User: The target is the cellobiose-specific IIA component of a PTS sugar uptake system from Mycoplasmatota, and the binder is a 74-residue minibinder.

Target sequence: MAKTWNFEEISFTIIAFAGEAKGHAMGAINAAKNGRFEEAENLIEEAEKSILTAEKTHMDIVSAEAGGEKITFPILFIHAEDQLLTTQTIILLAKEFIDVYKKIGK

Starting binder: SLSSRVRRAIARYIRAILDFLEENISEDDVDNVRMYRAIVKLLDRYADSDDDELLLFTARAARSLYLRFLRRNR

This is the structural model for those sequences.
Amino acid sequence: MAKTWNFEEISFTIIAFAGEAKGHAMGAINAAKNGRFEEAENLIEEAEKSILTAEKTHMDIVSAEAGGEKITFPILFIHAEDQLLTTQTIILLAKEFIDVYKKIGK
Amino acid sequence: SLSSRVRRAIARYIRAILDFLEENISEDDVDNVRMYRAIVKLLDRYADSDDDELLLFTARAARSLYLRFLRRNR
């Protein structure tokens, strides 16, 4: 019997933690825009904690497929992956925006 | 099903990511090394197969690790 994956639970986990990380990252940009750089860095740390949960959940599926398990991906999981990838990009850019605001003295 | 030209383009994209990661991931970063190796296995398995969905999943996995690396090491 092949292992049964609860893709609804997996996908909602990825979506929820990626969404939380995105909220923190957008908040970090706003804090830096207003000169609150310590708050911006703390929000980036929170974004990193949240995205780690989403990444680990996704990495479990990657490891399972690499290990030879046959996996069929429902559309909800592909949507969750889109949320993960876009949030990873948003965090990367948020860090760049913080650096920019620091350099221009905001 | 993907055409051979598109399949080769996707495989080249994944290989470019893997080449970058191989040069830059620290051997001591256990999670990144493990994920790099998993993605190499997926590419070896799916680059020349008819499993288009799994090749595309491999591309998404490679991109996720690349973005994780860039984010944490900028």

What is the site like?

Model: It is a mostly helical surface where acidic target residues such as E55, E65 and E81 lie among nonpolar ones such as V62, F77 and L85, with a loop contributing F73. The binder meets it with its second and third helices and its C-terminal tail. All structures here are predicted, and every change in binding is computed from them rather than measured.

User: What does the swap R60K do in the first round?

Model: It is predicted to strengthen binding. In the binder's third helix, R60 lies against target E81 and forms a salt bridge with it. Lysine keeps both interactions, adds a salt bridge to target D82 and touches L85, so its charge may be well placed between the two acids. This becomes the best design so far.

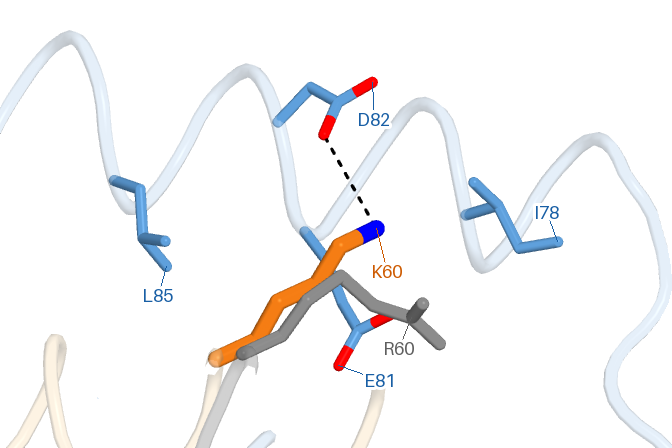
R60K beside target I78, E81, D82 and L85, with the old side chain gray, the new one orange and target residues blue. Dashes in these pictures mark polar contacts in a single prediction; the text follows the consensus of the predictions, so the two can differ.

User: How about adding D51Y/R74E?

Model: That variant is predicted to bind far more weakly, and it cannot be placed reliably on the target. Binder loop residue D51 had paired with target K70, and the terminal R74 with target E96 and D99. Losing those pairs and bringing a glutamate toward two acids could both hurt, so neither swap can be singled out. Both are dropped.

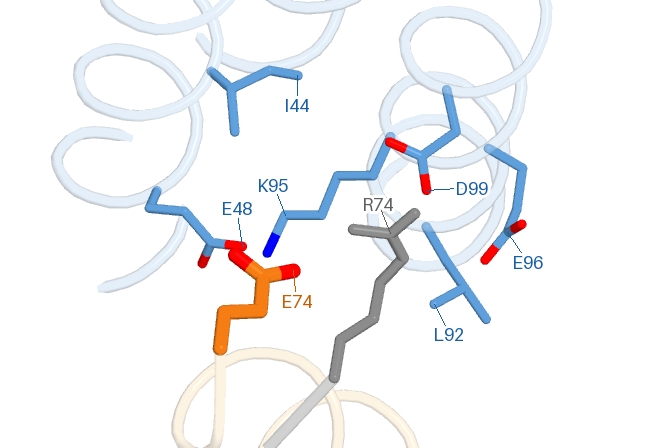
R74E, overlaid on the earlier design's pose, near target K95, E96 and D99.

User: And R45D, in the second helix?

Model: It comes out far behind in the prediction. Binder R45 hydrogen-bonds to the backbone of target E65 and A66, whereas aspartate makes no lasting contact. It is probably too short, and it cannot donate hydrogen bonds to backbone carbonyls as arginine can. R45 stays.

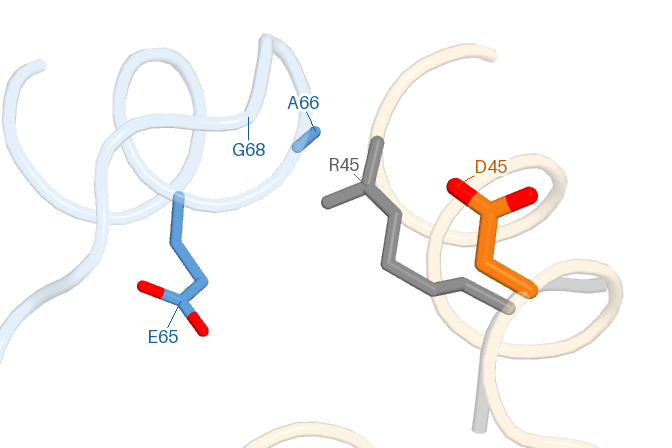
R45D with target E65, A66 and G68.

User: What happens with L54S?

Model: Predicted binding is about the same. Binder L54, in the third helix, rests against target E65 and F73, while serine only grazes them. The leucine's nonpolar bulk apparently contributes little here, but serine offers no gain and is not kept.

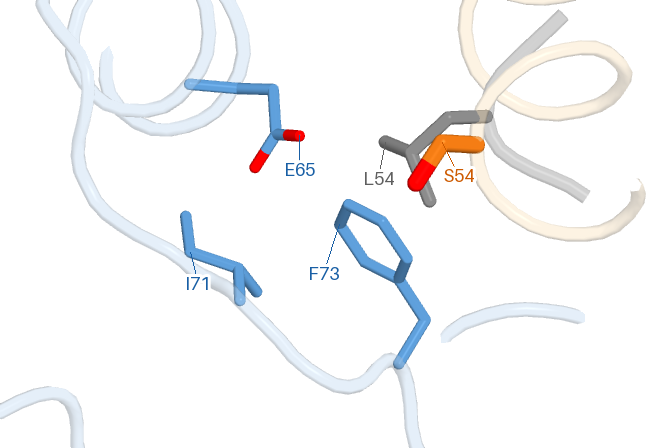
L54S with target E65, I71 and F73.

User: What about L54K/K60R?

Model: This pair is predicted to bind more tightly and becomes the best design so far. Binder K54 still lies against target E65 and F73, and adds a salt bridge to E65 and a hydrogen bond to the I71 backbone. Its carbon chain seems to stand in for leucine while its amine finds polar partners. Binder position 60 returns to arginine, giving up target D82 and touching I78. That leaves L54K as the only difference from the start, so the gain over the starting design belongs to it.

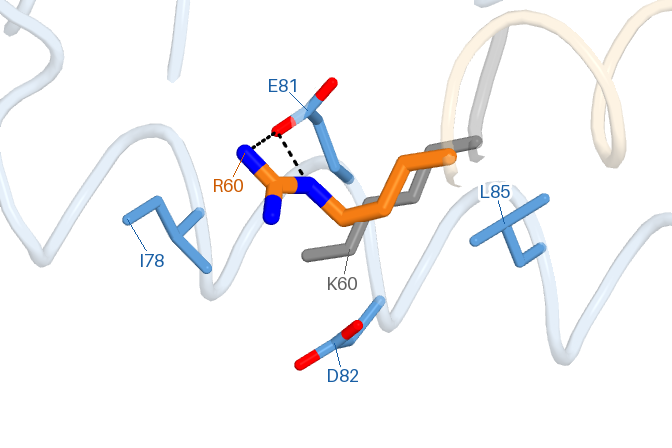
K60R with target I78, E81, D82 and L85.

User: How does E22R/S64A fare?

Model: It is predicted to weaken binding greatly, with no dependable bound arrangement, and is discarded. Binder E22, in the first helix, had no regular contact with the target, while S64, in the third, hydrogen-bonded to target Q88 through both side chain and backbone. Alanine lacks the hydroxyl, but this round cannot tell which swap is responsible.

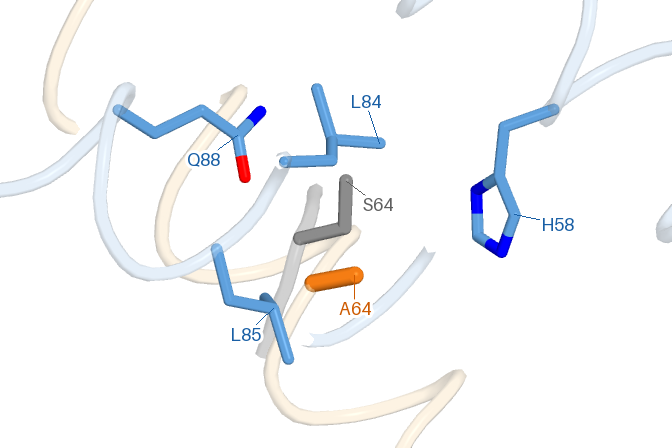
S64A, overlaid on the earlier design's pose, near target H58, L84, L85 and Q88.

User: What does S64H do by itself?

Model: It comes out behind in the prediction. Histidine keeps the hydrogen bonds to target Q88 and adds contact with H58, E81, L84 and L85. However, binder F57 loses target F77 and E81, and binder R60 loses target L85. The ring may make room for itself at its neighbors' expense, so serine remains.

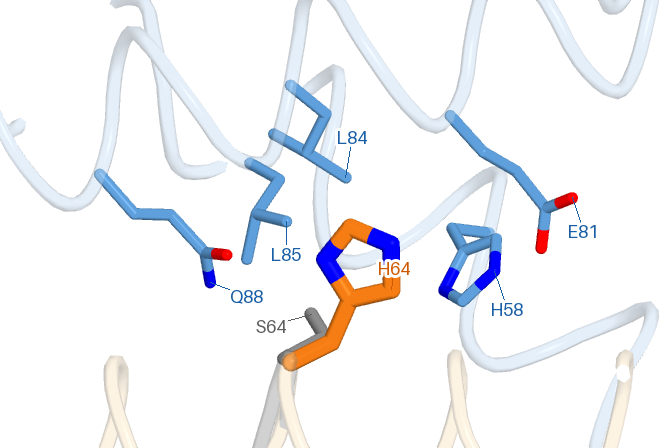
S64H among target H58, E81, L84, L85 and Q88.

User: And K41I?

Model: The prediction is essentially unchanged. At this position in the binder's second helix, lysine and isoleucine both lean on target A66, which suggests the contact does not need a charge. K41 is retained.

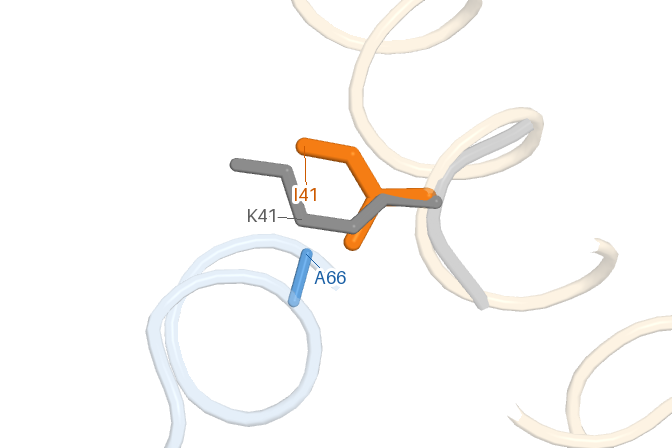
K41I next to target A66.

User: What comes of D31E/S64A?

Model: It comes out level with the best design so far in the prediction and is not adopted. In the binder's second helix, E31 reaches target M59, where D31 had no consistent partner. Binder A64 loses the side-chain hydrogen bond to target Q88 but keeps the backbone one. Unless E31 is compensating, the hydroxyl is dispensable, which points to E22R or its pairing with alanine as the earlier problem. The contacts do not explain why.

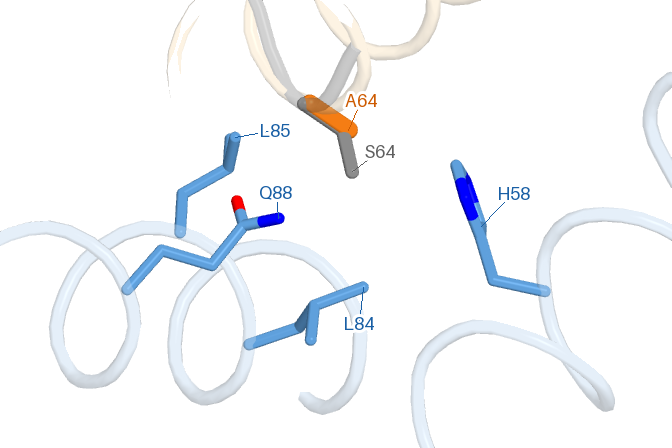
S64A with target H58, L84, L85 and Q88.

User: What about Y46F/K54Q?

Model: Together they are predicted to weaken binding, and neither is kept. Without its hydroxyl, binder residue 46 in the second helix loses its hydrogen bond to target E65 and hardly reaches it. Binder Q54 still bonds to the target's I71 backbone and touches K70, but loses the E65 salt bridge and the F73 contact. Both swaps loosen the hold on E65, a plausible shared cause.

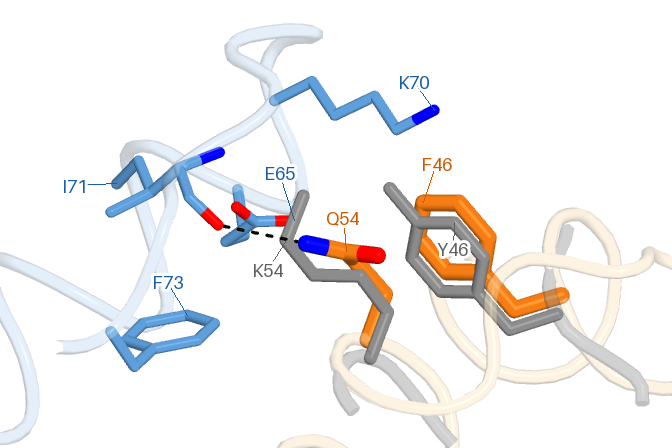
Y46F/K54Q with target E65, K70, I71 and F73.

User: And K54G alone?

Model: This variant is predicted to bind more weakly. Glycine gives up the lysine's interactions with target E65, I71 and F73 and only brushes K70, and it may also destabilize the helix. A salt bridge appears between binder D51 and target K70, apparently without making up the loss. K54 stays.

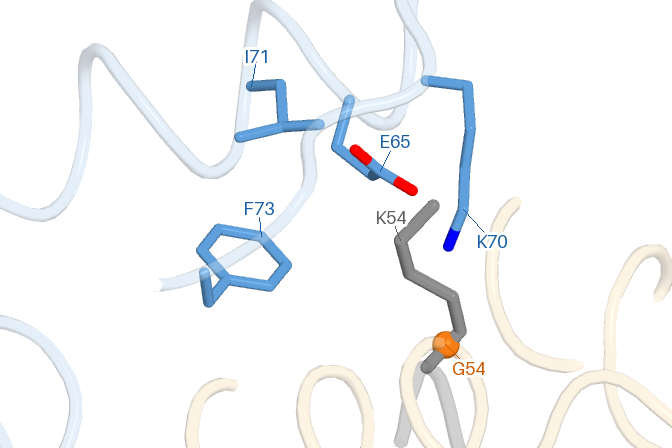
K54G with target E65, K70, I71 and F73.

User: How does M35W/R71Q compare?

Model: It comes out behind in the prediction and is set aside. In the binder's second helix, W35 keeps the methionine's contact with target M59 but trades V62 for K56. In the third, Q71 keeps target I91 and the backbone hydrogen bond with K95, and no longer puts a positive charge near that lysine, but it loses the salt bridges to target E48 and E55. Those lost pairs may matter, even though binder R72 picks up E55, but the tryptophan could be to blame as well.

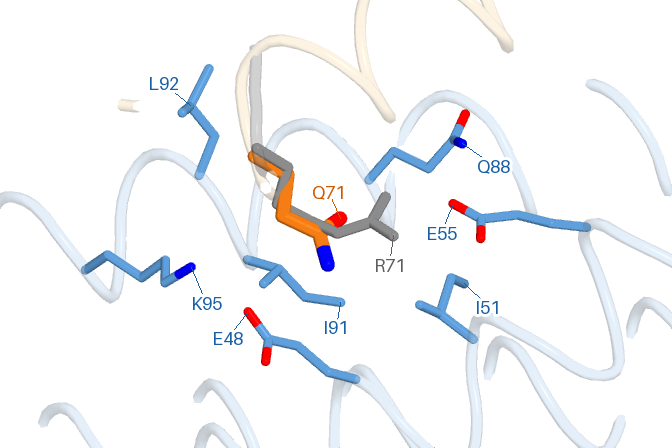
R71Q near target E48, E55, I91 and K95.

User: What does K41F/S64N do?

Model: It is predicted to bind much more weakly and is rejected. Binder F41 touches target A66 just as lysine did. N64 meets target H58 and L85 but loses the hydrogen bonds to Q88, while binder F57 loses target I61 and E81. The resemblance to S64H suggests crowding at position 64, although K41F may contribute.

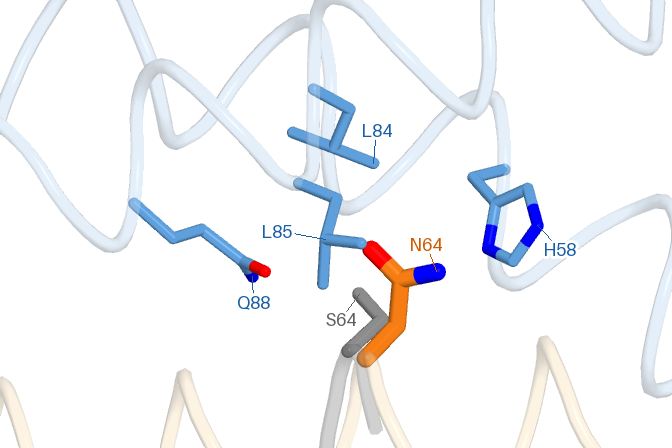
S64N with target H58, L84, L85 and Q88.

User: What about D31E on its own?

Model: It leaves predicted binding about where it was, so D31 stays. The longer side chain again reaches target M59, while binder K41 slips off target A66. With no benefit alone, D31E is unlikely to have hidden a large cost of S64A.

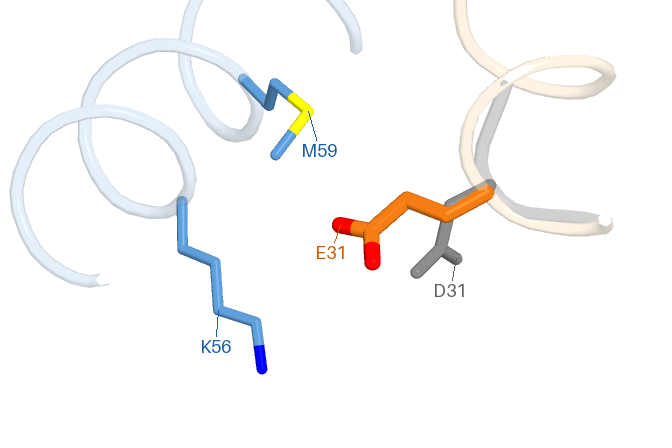
D31E beside target K56 and M59.

User: And F57L?

Model: That swap is predicted to weaken binding sharply. From the binder's third helix, F57 spreads across target I61, V62, E65, F73, F77 and E81, whereas leucine reaches only E65 and F73. Being nonpolar seems insufficient here, and the patch probably needs the broad aromatic ring to cover it. F57 is kept.

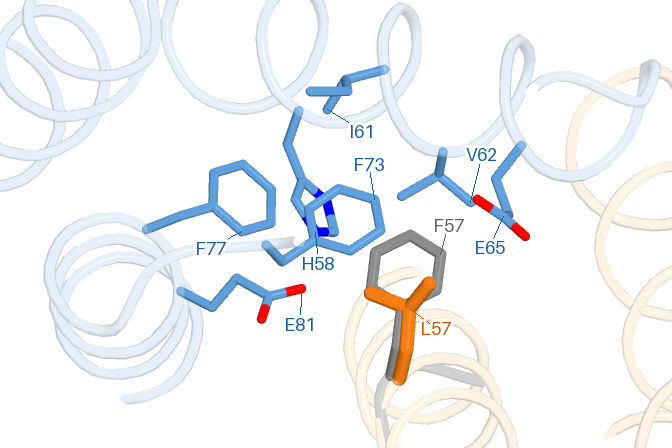
F57L among target I61, V62, E65, F73, F77 and E81.

User: How does R68F/R74Y turn out?

Model: The pair comes out behind in the prediction and is not carried forward. In the binder's third helix, F68 lies against target E55 and M59 but cannot form the arginine's salt bridge to E55. At the tail, Y74 loses target K95 and the salt bridges to E96 and D99, merely skimming E96. Either lost charge could account for the result.

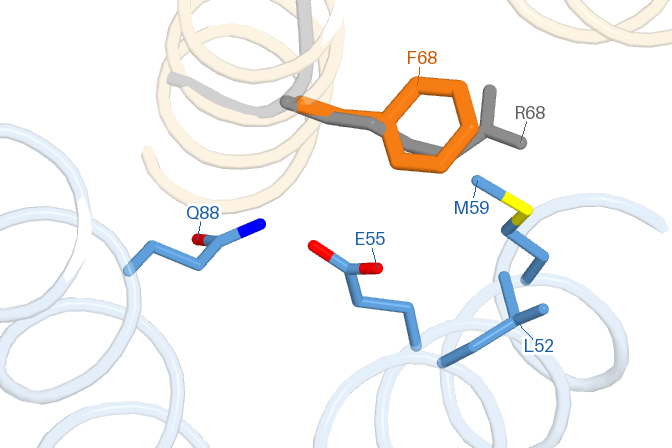
R68F with target L52, E55, M59 and Q88.

User: What does F69Y do?

Model: It makes no appreciable difference to predicted binding. Binder position 69 is in the third helix, but neither ring engages the target consistently, so the added hydroxyl presumably has nothing to bond with there. F69 remains.

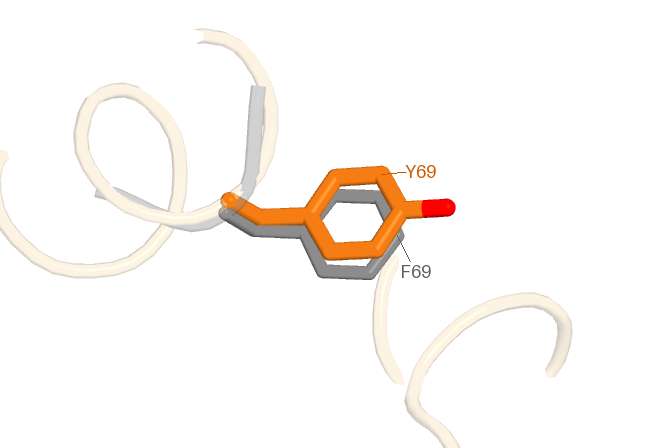
F69Y, with no target residue near enough to be drawn.

User: And R68L?

Model: The prediction puts it about even with the best design so far, which keeps R68. Leucine still rests on target E55 without the salt bridge, so that charge pair looks dispensable. This makes R74Y the likelier cause of the R68F/R74Y loss, though phenylalanine need not behave like leucine.

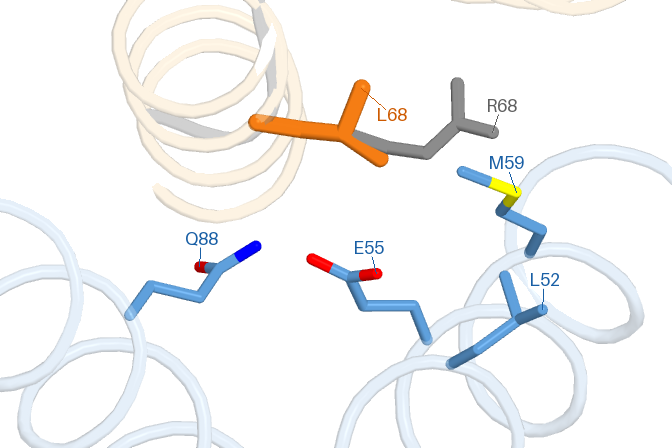
R68L with target L52, E55, M59 and Q88.

User: Which design is best overall?

Model: It is the one from the L54K/K60R round, which differs from the start only by L54K. It is predicted to bind far more tightly than the starting binder, and its interface is modelled with confidence.

Final binder: SLSSRVRRAIARYIRAILDFLEENISEDDVDNVRMYRAIVKLLDRYADSDDDEKLLFTARAARSLYLRFLRRNR

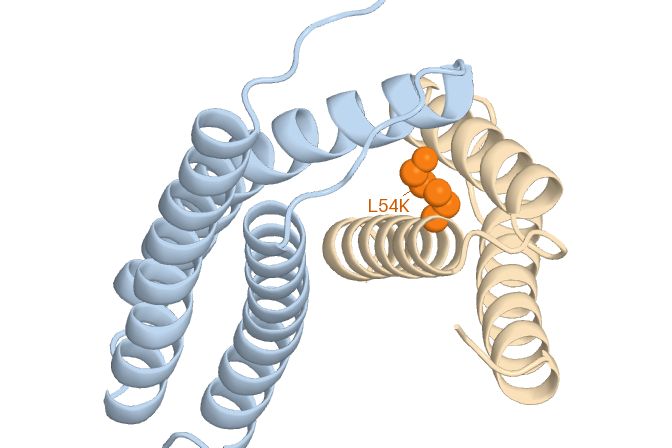
The whole final complex, with the target pale blue, the binder pale orange and the changed side chain, K54, as orange spheres.

User: What does this target want from a binder?

Model: The predictions favor an aromatic anchor with polar partners around it. The clearest evidence is for binder F57 over the target patch around I61, V62, F73 and F77, binder R45 bonding to the backbone of target E65 and A66, and a long, positive K54 reaching target E65 and the I71 backbone. They also favor keeping the binder's Y46 hydroxyl, M35, and the arginines at 71 and 74 that face target acids, though that evidence comes only from paired swaps.

Binder position 60 accommodates lysine or arginine beside target E81. Position 64 appears to need a small residue, serine or alanine, that preserves the backbone hydrogen bond to target Q88. Positions 31, 41, 68 and 69 each tolerate a single swap without gain.

The predictions argue against shrinking F57, putting an acid at 45, stripping the side chain from 54 or enlarging 64, and less certainly against reversing the charge at 22 or 74. They favor preserving the contacts of F57 and the bonds around target E65 over adding new contacts at their expense.